# A minibinder against an SRPBCC family protein

The target was an SRPBCC family protein from Betaproteobacteria, possibly a single domain of it, and the binder was an 85-residue helical design. All structures and outcomes here are model predictions, and experiments might show otherwise.

Target: MLTGSSCAAAAAPSAPLLVTRSIVVSAPADKVWKVVGNFGDMSYFSAAVKSTEIVSGRNNQPGAQRRITLKEGGVVVETLTARKERPYRLSYRMDESPLPVSNYRSTISVIPSGQDSKVTWSGQFNSRAAAEDGDQVAVKAITGLYDAGLASIKEVAER

Starting design: MSRRERRERRRRLKEIKKEAEDIFKNGGSSKEVFKQLYKLLSEKRKEEAQAAVEALLELYKKDPSMKEERRDLYGILIVIILEQD

Predicted starting complex, target first:
Amino acid sequence: MLTGSSCAAAAAPSAPLLVTRSIVVSAPADKVWKVVGNFGDMSYFSAAVKSTEIVSGRNNQPGAQRRITLKEGGVVVETLTARKERPYRLSYRMDESPLPVSNYRSTISVIPSGQDSKVTWSGQFNSRAAAEDGDQVAVKAITGLYDAGLASIKEVAER
Amino acid sequence: MSRRERRERRRRLKEIKKEAEDIFKNGGSSKEVFKQLYKLLSEKRKEEAQAAVEALLELYKKDPSMKEERRDLYGILIVIILEQD
């Protein structure tokens, strides 16, 4: 339902939204981690990412900042907040993004599952979409992003 | 698709681009434009949404006051690229 020509702002941010997606990858966890565990290298996500550059700090150390150039234009800037190899886990926050989200923080984890691995990508954020159903817009955008990223991880790791 | 159908489709997309530009230039709320763009996506009209976004990005390349709108337009392009059938 459109609210006419009113310039009413989107509803004030409320409780954070949560998206968690997972995929099973037919590869050992250490092999999968070699694909996703390098904060400065998102080349596995070729469906969306043109290039990745560390622009501040030291790669793979908390405080490192990456600048991601997207294929269709636009830039994402993110800061690594935690990185561990027992368990395999990488957490970061988004400093700048064209996506319709704010207060975004995320974690990627890789857990052994028999001979396979389970890769989980979780995000917590608010919507900044200028739409009546802004929360739903933001959730759909992040869900699509995570599903595409997980599929790319699976494709690369299973080579 | 015939060449006539392709030319008519390009003409329609050009009209959509001009309409999007006119809304922004005529002092319409940017929120209303973004609502229309997200509506096109919800209706699976990706090509029309992409054409409108591309026109608006071109319009705003040289306008520093529209920095946030340019950012958000790239956000819509990302959603279009990543959306599955």
């Amino acid at each position: 339902m459109l609210t006419g020509s009113s310039c009413a702002a989107a509803a004030a941010p409320s409780a954070p939204l949560l998206v968690t997606r997972s995929i099973v990858v037919s590869a050992p966890a250490d092999k999968v981690w070699k694909v996703v565990g390098n904060f400065g290298d998102m080349s596995y996500f070729s469906a969306a990412v043109k290039s990745t550059e560390i622009v501040s700090g030291r790669n793979n150390q908390p405080g490192a900042q990456r600048r991601i150039t997207l294929k269709e234009g636009g830039v994402v800037v993110e800061t690594l907040t935690a990185r561990k190899e027992r368990p395999y886990r990488l957490s970061y926050r988004m400093d700048e993004s064209p996506l319709p989200v704010s207060n975004y923080r995320s974690t990627i984890s890789v857990i052994p599952s028999g001979q396979d691995s389970k890769v989980t990508w979780s995000g917590q954020f608010n919507s900044r979409a200028a739409a009546e159903d802004g929360d739903q817009v933001a959730v759909k955008a992040i869900t699509g992003l995570y599903d595409a990223g997980l599929a790319s991880i699976k494709e690369v790791a299973e080579r | 698709m015939s060449r006539r159908e392709r030319r008519e489709r390009r003409r329609r997309l050009k009209e959509i681009k001009k309409e999007a530009e006119d809304i922004f230039k005529n002092g319409g709320s940017s929120k209303e434009v973004f609502k229309q763009l997200y509506k096109l996506l919800s209706e699976k009209r990706k090509e029309e949404a992409q054409a409108a976004v591309e026109a608006l990005l071109e319009l705003y390349k040289k306008d520093p006051s529209m920095k946030e709108e340019r950012r958000d337009l790239y956000g819509i392009l990302i959603v279009i690229i990543l959306e599955q059938d």

The binder sat mainly on its fourth helix. Arg71 lay against target Ser97 and Pro98, while Asp72 formed a salt bridge with target Arg128. Tyr74, Leu77 and Ile81 gathered around target Glu72, and Ile78, Val79 and Leu82 met nonpolar side chains. From the second helix, Tyr38 reached target Ala131 and Val137.

## Round 1: Arg71Phe + Leu82Val

Binding of this variant was predicted to fall below that of the starting design, which remained the incumbent. Arg71 had rested on target Ser97 and Pro98, and Leu82 on target Leu145. No reliable pose emerged, so neither substitution could be singled out.

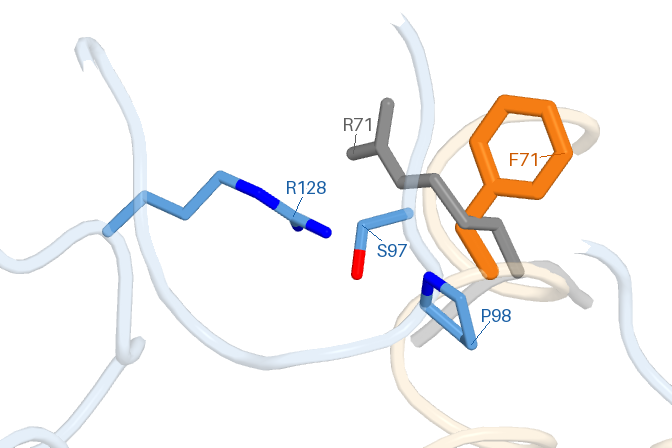
Arg71Phe overlaid on the earlier pose near target Ser97, Pro98 and Arg128, with the old side chain gray, the new orange and target residues blue. Dashes in these pictures mark polar contacts in a single prediction; only those that persist from model to model count as bonds in the text.

## Round 2: Leu41Ile + Ile81Lys

With these substitutions, binding was expected to increase, and both were carried forward. Ile81 had only leaned on target Glu72. Lysine kept that contact, added a salt bridge to it and hydrogen-bonded to the backbone of target Ala47, although Val79 left target Ala141. Position 41 made no lasting contact either way, so charge pairing at 81 is the likelier explanation.

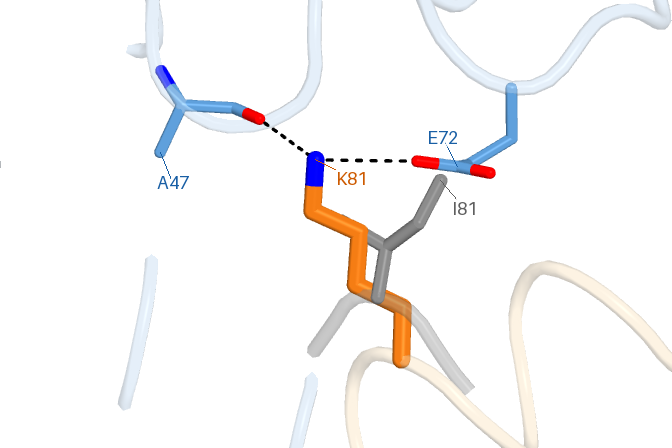
Ile81Lys with target Ala47 and Glu72.

## Round 3: Tyr74Phe + Leu82Ala

Relative to the incumbent, predicted binding deteriorated. Phe74 preserved the tyrosine's contacts with target Glu72, Gly73 and Gly74, but alanine lost the leucine's hold on target Gly144 and Leu145, suggesting it was too short. Lys81 also stopped packing against target Glu72, while Glu83 gained a salt bridge with target Lys140.

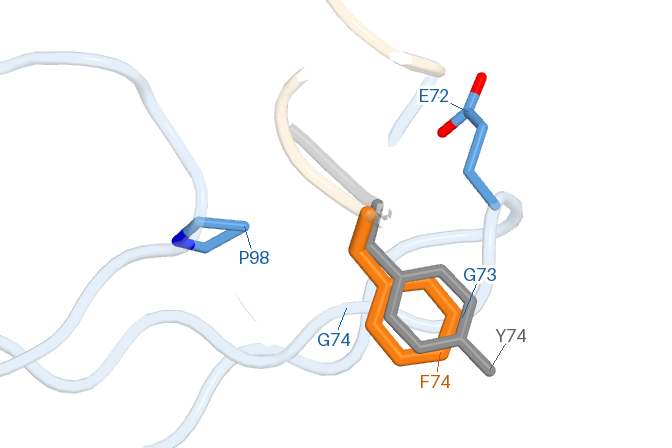
Tyr74Phe with target Glu72, Gly73, Gly74 and Pro98.

## Round 4: Lys81Gln + Leu82Glu

The modelled interaction was severely undermined, leaving no dependable pose. Glutamine lacks the charge that paired Lys81 with target Glu72, and glutamate put a charge where leucine had met target Leu145. Either could have been costly.

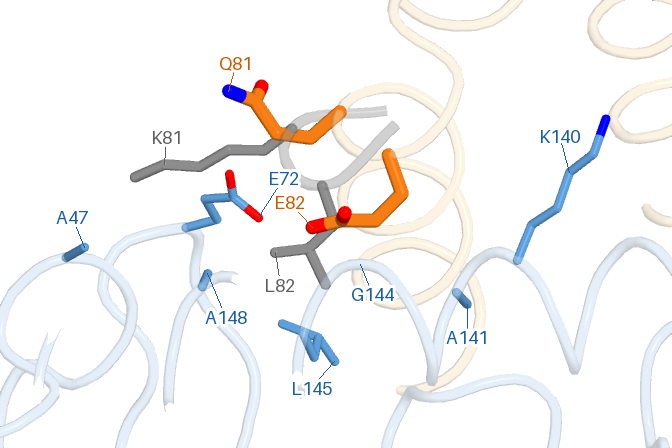
Leu82Glu and Lys81Gln with target Ala47, Glu72, Lys140 and Leu145 among the surrounding residues.

## Round 5: Arg71Val + Leu82His

The predicted result was a large loss against the incumbent. The binder could not be placed with confidence. Valine may have been too short to replace arginine against target Ser97 and Pro98, and histidine too polar beside target Leu145.

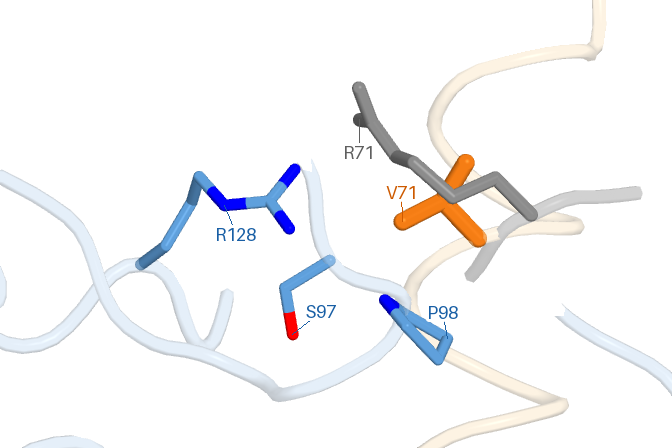
Arg71Val with target Ser97, Pro98 and Arg128.

## Round 6: Phe34Asn + Arg71Ala + Leu77Phe

Binding was expected to decrease sharply, and the pose was uncertain. Phe34 had only grazed target Ala130, and Leu77 target Glu72. Truncating Arg71 removed the side chain with the firmest contacts, though a polar residue at 34 might also have unsettled the binder's fold.

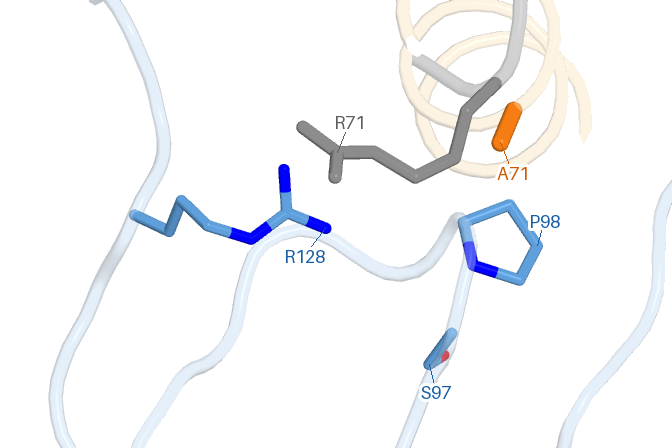
Arg71Ala overlaid on the earlier pose near target Ser97, Pro98 and Arg128.

## Round 7: Tyr38Met + Glu43Pro + Tyr74Val

Predicted binding deteriorated greatly, with no credible pose. Two rings were removed: Tyr38 from target Ala129, Ala131 and Val137, and Tyr74 from target Glu72, Gly73 and Gly74. Glu43 had no stable contact, but proline there could have distorted the second helix.

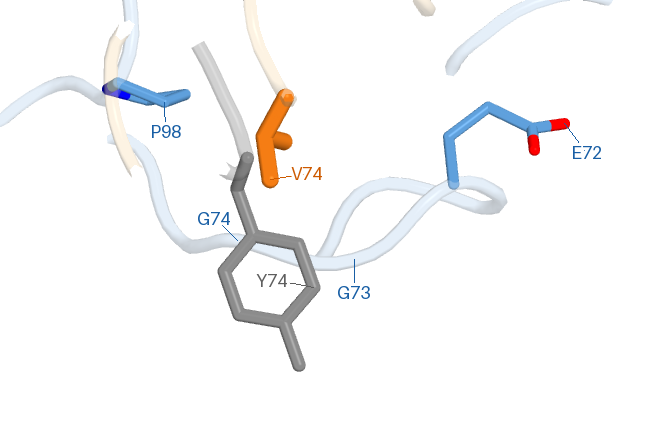
Tyr74Val with target Glu72, Gly73, Gly74 and Pro98.

## Round 8: Asp72Tyr + Leu82Ile

These substitutions badly weakened the modelled interaction. Tyr72 merely brushed target Pro98 and Arg128, giving up the aspartate's salt bridge. Ile82 retained target Gly144 and Leu145 and added Ala141, while Arg71 and Glu83 gained salt bridges with target Glu96 and Lys140, respectively. The lost pairing with target Arg128 therefore seems the likelier cause.

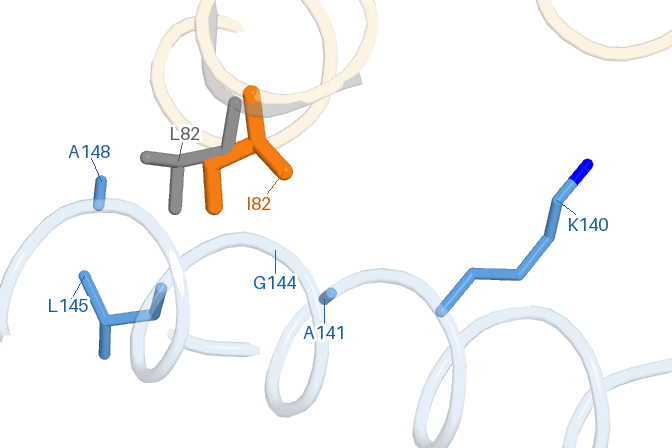
Leu82Ile with target Lys140, Ala141, Gly144, Leu145 and Ala148.

## Round 9: Gly75Tyr + Lys81Tyr

The prediction was a heavy loss, and no pose could be trusted. Binder Gly75 had lightly touched target Pro98 and Leu99, where a ring may not fit. Tyrosine at 81 also could not reproduce the salt bridge with target Glu72.

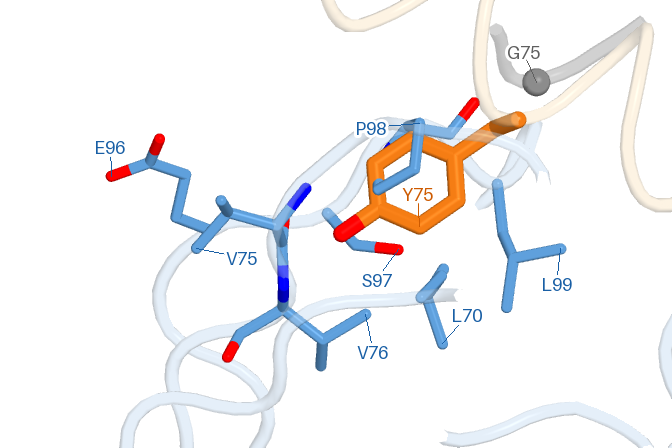
Gly75Tyr overlaid on the earlier pose near target residues including Leu70, Ser97, Pro98 and Leu99.

## Round 10: Lys35Asp + Arg71Gln

Binding was expected to drop steeply, and the placement was unreliable. Lys35 had made only a glancing contact with target Ala130. Glutamine removed Arg71's potential repulsion with target Arg128, but perhaps also the reach needed for target Ser97 and Pro98.

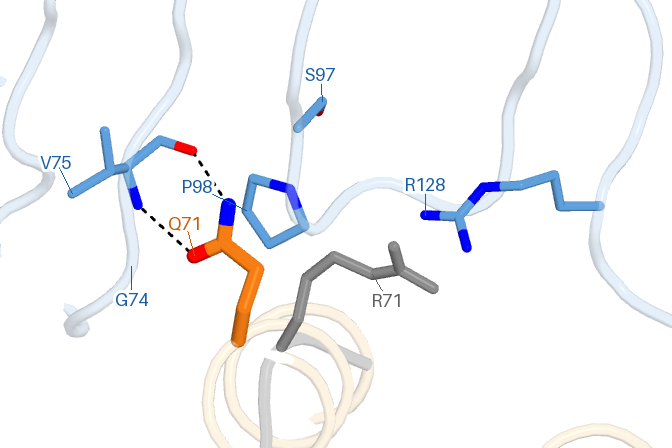
Arg71Gln with target Gly74, Val75, Ser97, Pro98 and Arg128.

## Round 11: Ser42Ala + Gln50Lys + Leu82Phe

Predicted binding improved greatly, and this variant became the incumbent. Leucine had reached target Gly144 and Leu145, whereas phenylalanine lay against target Phe45, Ala47, Ala48, Leu145 and Ala148. Ile78 also gained target Leu145, and Glu83 settled against target Lys140. Positions 42 and 50 had no steady contacts before or after, so fuller occupation of this nonpolar pocket probably drove the gain.

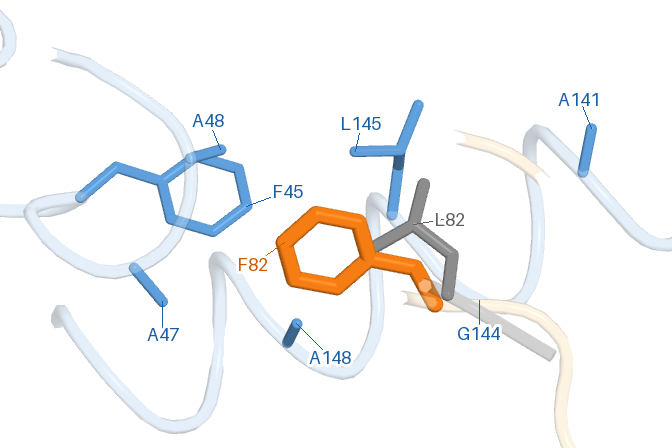
Leu82Phe with target Phe45, Ala47, Ala48, Ala141, Gly144, Leu145 and Ala148.

## Round 12: Leu40Ile + Lys44Asp

The computed interaction was undermined. Aspartate removed the like-charge proximity of Lys44 to target Lys140 but scarcely touched that residue, and position 40 had no regular contact in either form. The contacts do not explain the loss.

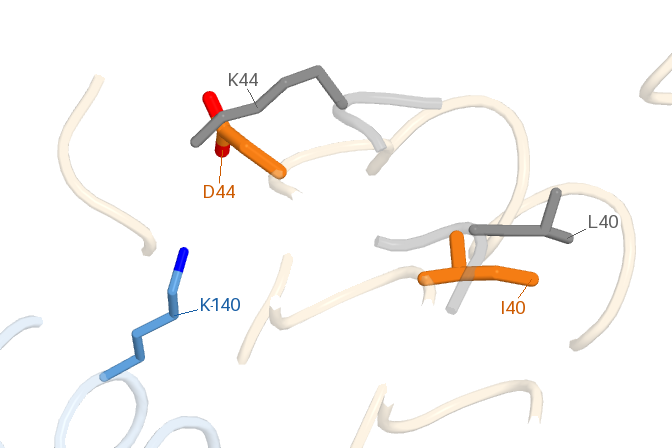
Lys44Asp and Leu40Ile with target Lys140.

## Round 13: Phe24Leu + Leu40Ile

The predicted result was a gain, and both substitutions were kept. Neither position engaged the target steadily, so the effect was presumably indirect. Tyr38 gained target Ala130, while Gln84 traded a hydrogen bond to target Asp147 for a backbone hydrogen bond with target Lys140 and contact with target Thr143. Leu40Ile had now appeared in both a loss and a gain, so its companions evidently mattered.

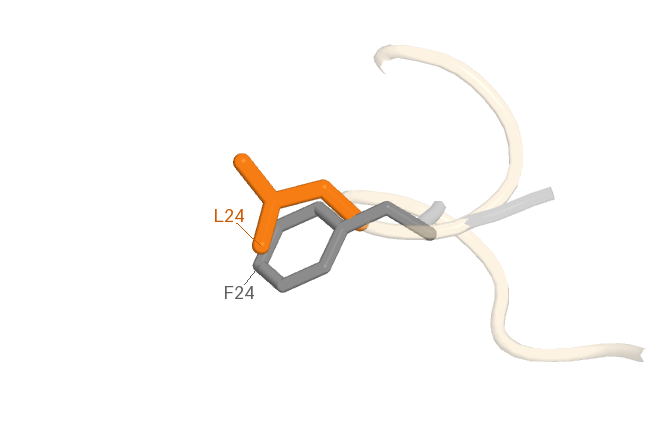
Phe24Leu, with no target residue close enough to be drawn.

## Round 14: Gly75Asp + Phe82Tyr

Binding was expected to decrease markedly, and no convincing pose remained. Aspartate brought bulk and charge beside target Pro98 and Leu99, while tyrosine added a hydroxyl to the ring in the nonpolar pocket at target Phe45. Either may have been hard to bury.

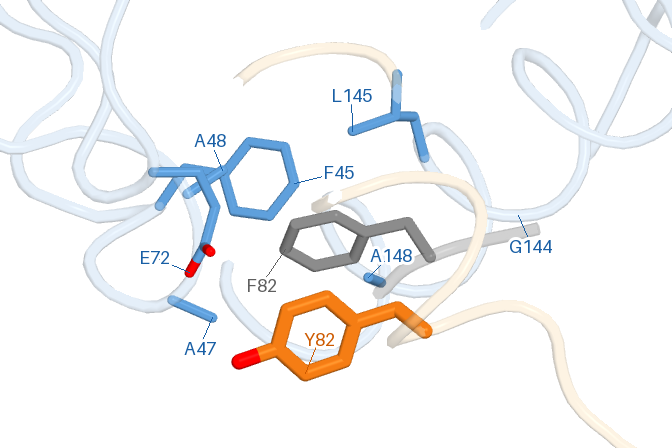
Phe82Tyr overlaid on the earlier pose near target residues including Phe45, Ala47, Ala48, Leu145 and Ala148.

## Round 15: Phe34Asp + Leu77Pro

Modelled binding deteriorated severely, with the pose unresolved. The original residues had only skimmed target Ala130 and Glu72, respectively. Damage to the fold is plausible, particularly from proline within the main binding helix.

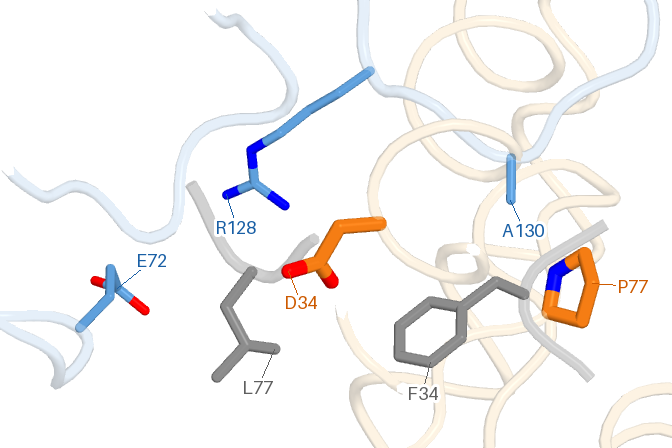
Leu77Pro and Phe34Asp with target Glu72, Arg128 and Ala130.

## Round 16: Glu19Leu + Tyr74Arg + Gln84Pro

The interaction was predicted to weaken. Arg74 kept target Gly73 but lost target Gly74. Pro84 rested on target Lys140 and Gly144 without the glutamine's backbone hydrogen bond, and Glu83 left target Lys140. These losses may have outweighed Phe82's new contact with target Gly144. Position 19 stayed out of the interface.

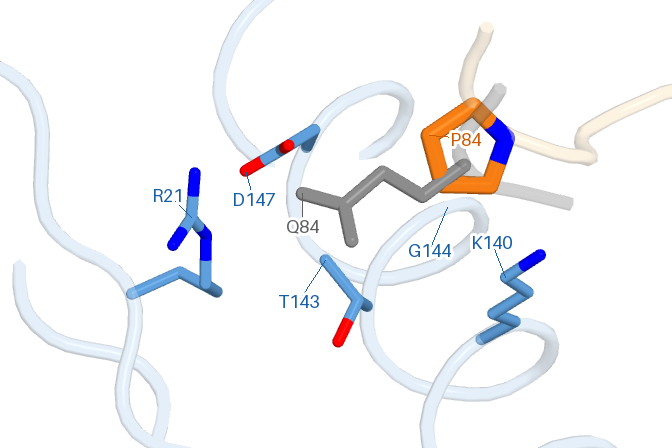
Gln84Pro with target Arg21, Lys140, Thr143, Gly144 and Asp147.

## What the target wants

The best design came from round 13 and carried Phe24Leu + Leu40Ile + Leu41Ile + Ser42Ala + Gln50Lys + Ile81Lys + Leu82Phe. It was predicted to bind far better than the start, with a confidently modelled interface.

Final design: MSRRERRERRRRLKEIKKEAEDILKNGGSSKEVFKQLYKIIAEKRKEEAKAAVEALLELYKKDPSMKEERRDLYGILIVIKFEQD

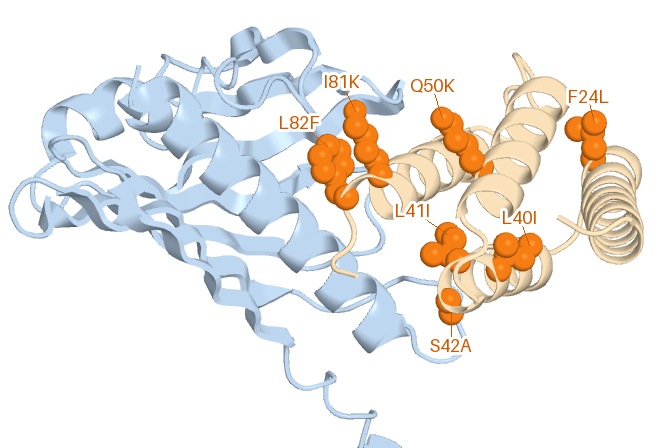
The final complex, with the target pale blue, the binder pale orange and side chains differing from the start as orange spheres.

The predictions favor a fourth helix that sets a large nonpolar ring, Phe82, in the target pocket around Phe45 and Leu145, with aliphatic Ile78 alongside. They also favor complementary charges: Lys81 for target Glu72, and Asp72 for target Arg128. The favored designs kept long Arg71 against target Ser97 and Pro98, tiny Gly75 beside target Leu99, and aromatic Tyr38 and Tyr74 on small target residues.

They disfavor small or polar side chains at 82, larger ones at 75, replacement of Arg71, polar residues at 34 and prolines within helices. Because substitutions always came in combination, each of these preferences remains an inference.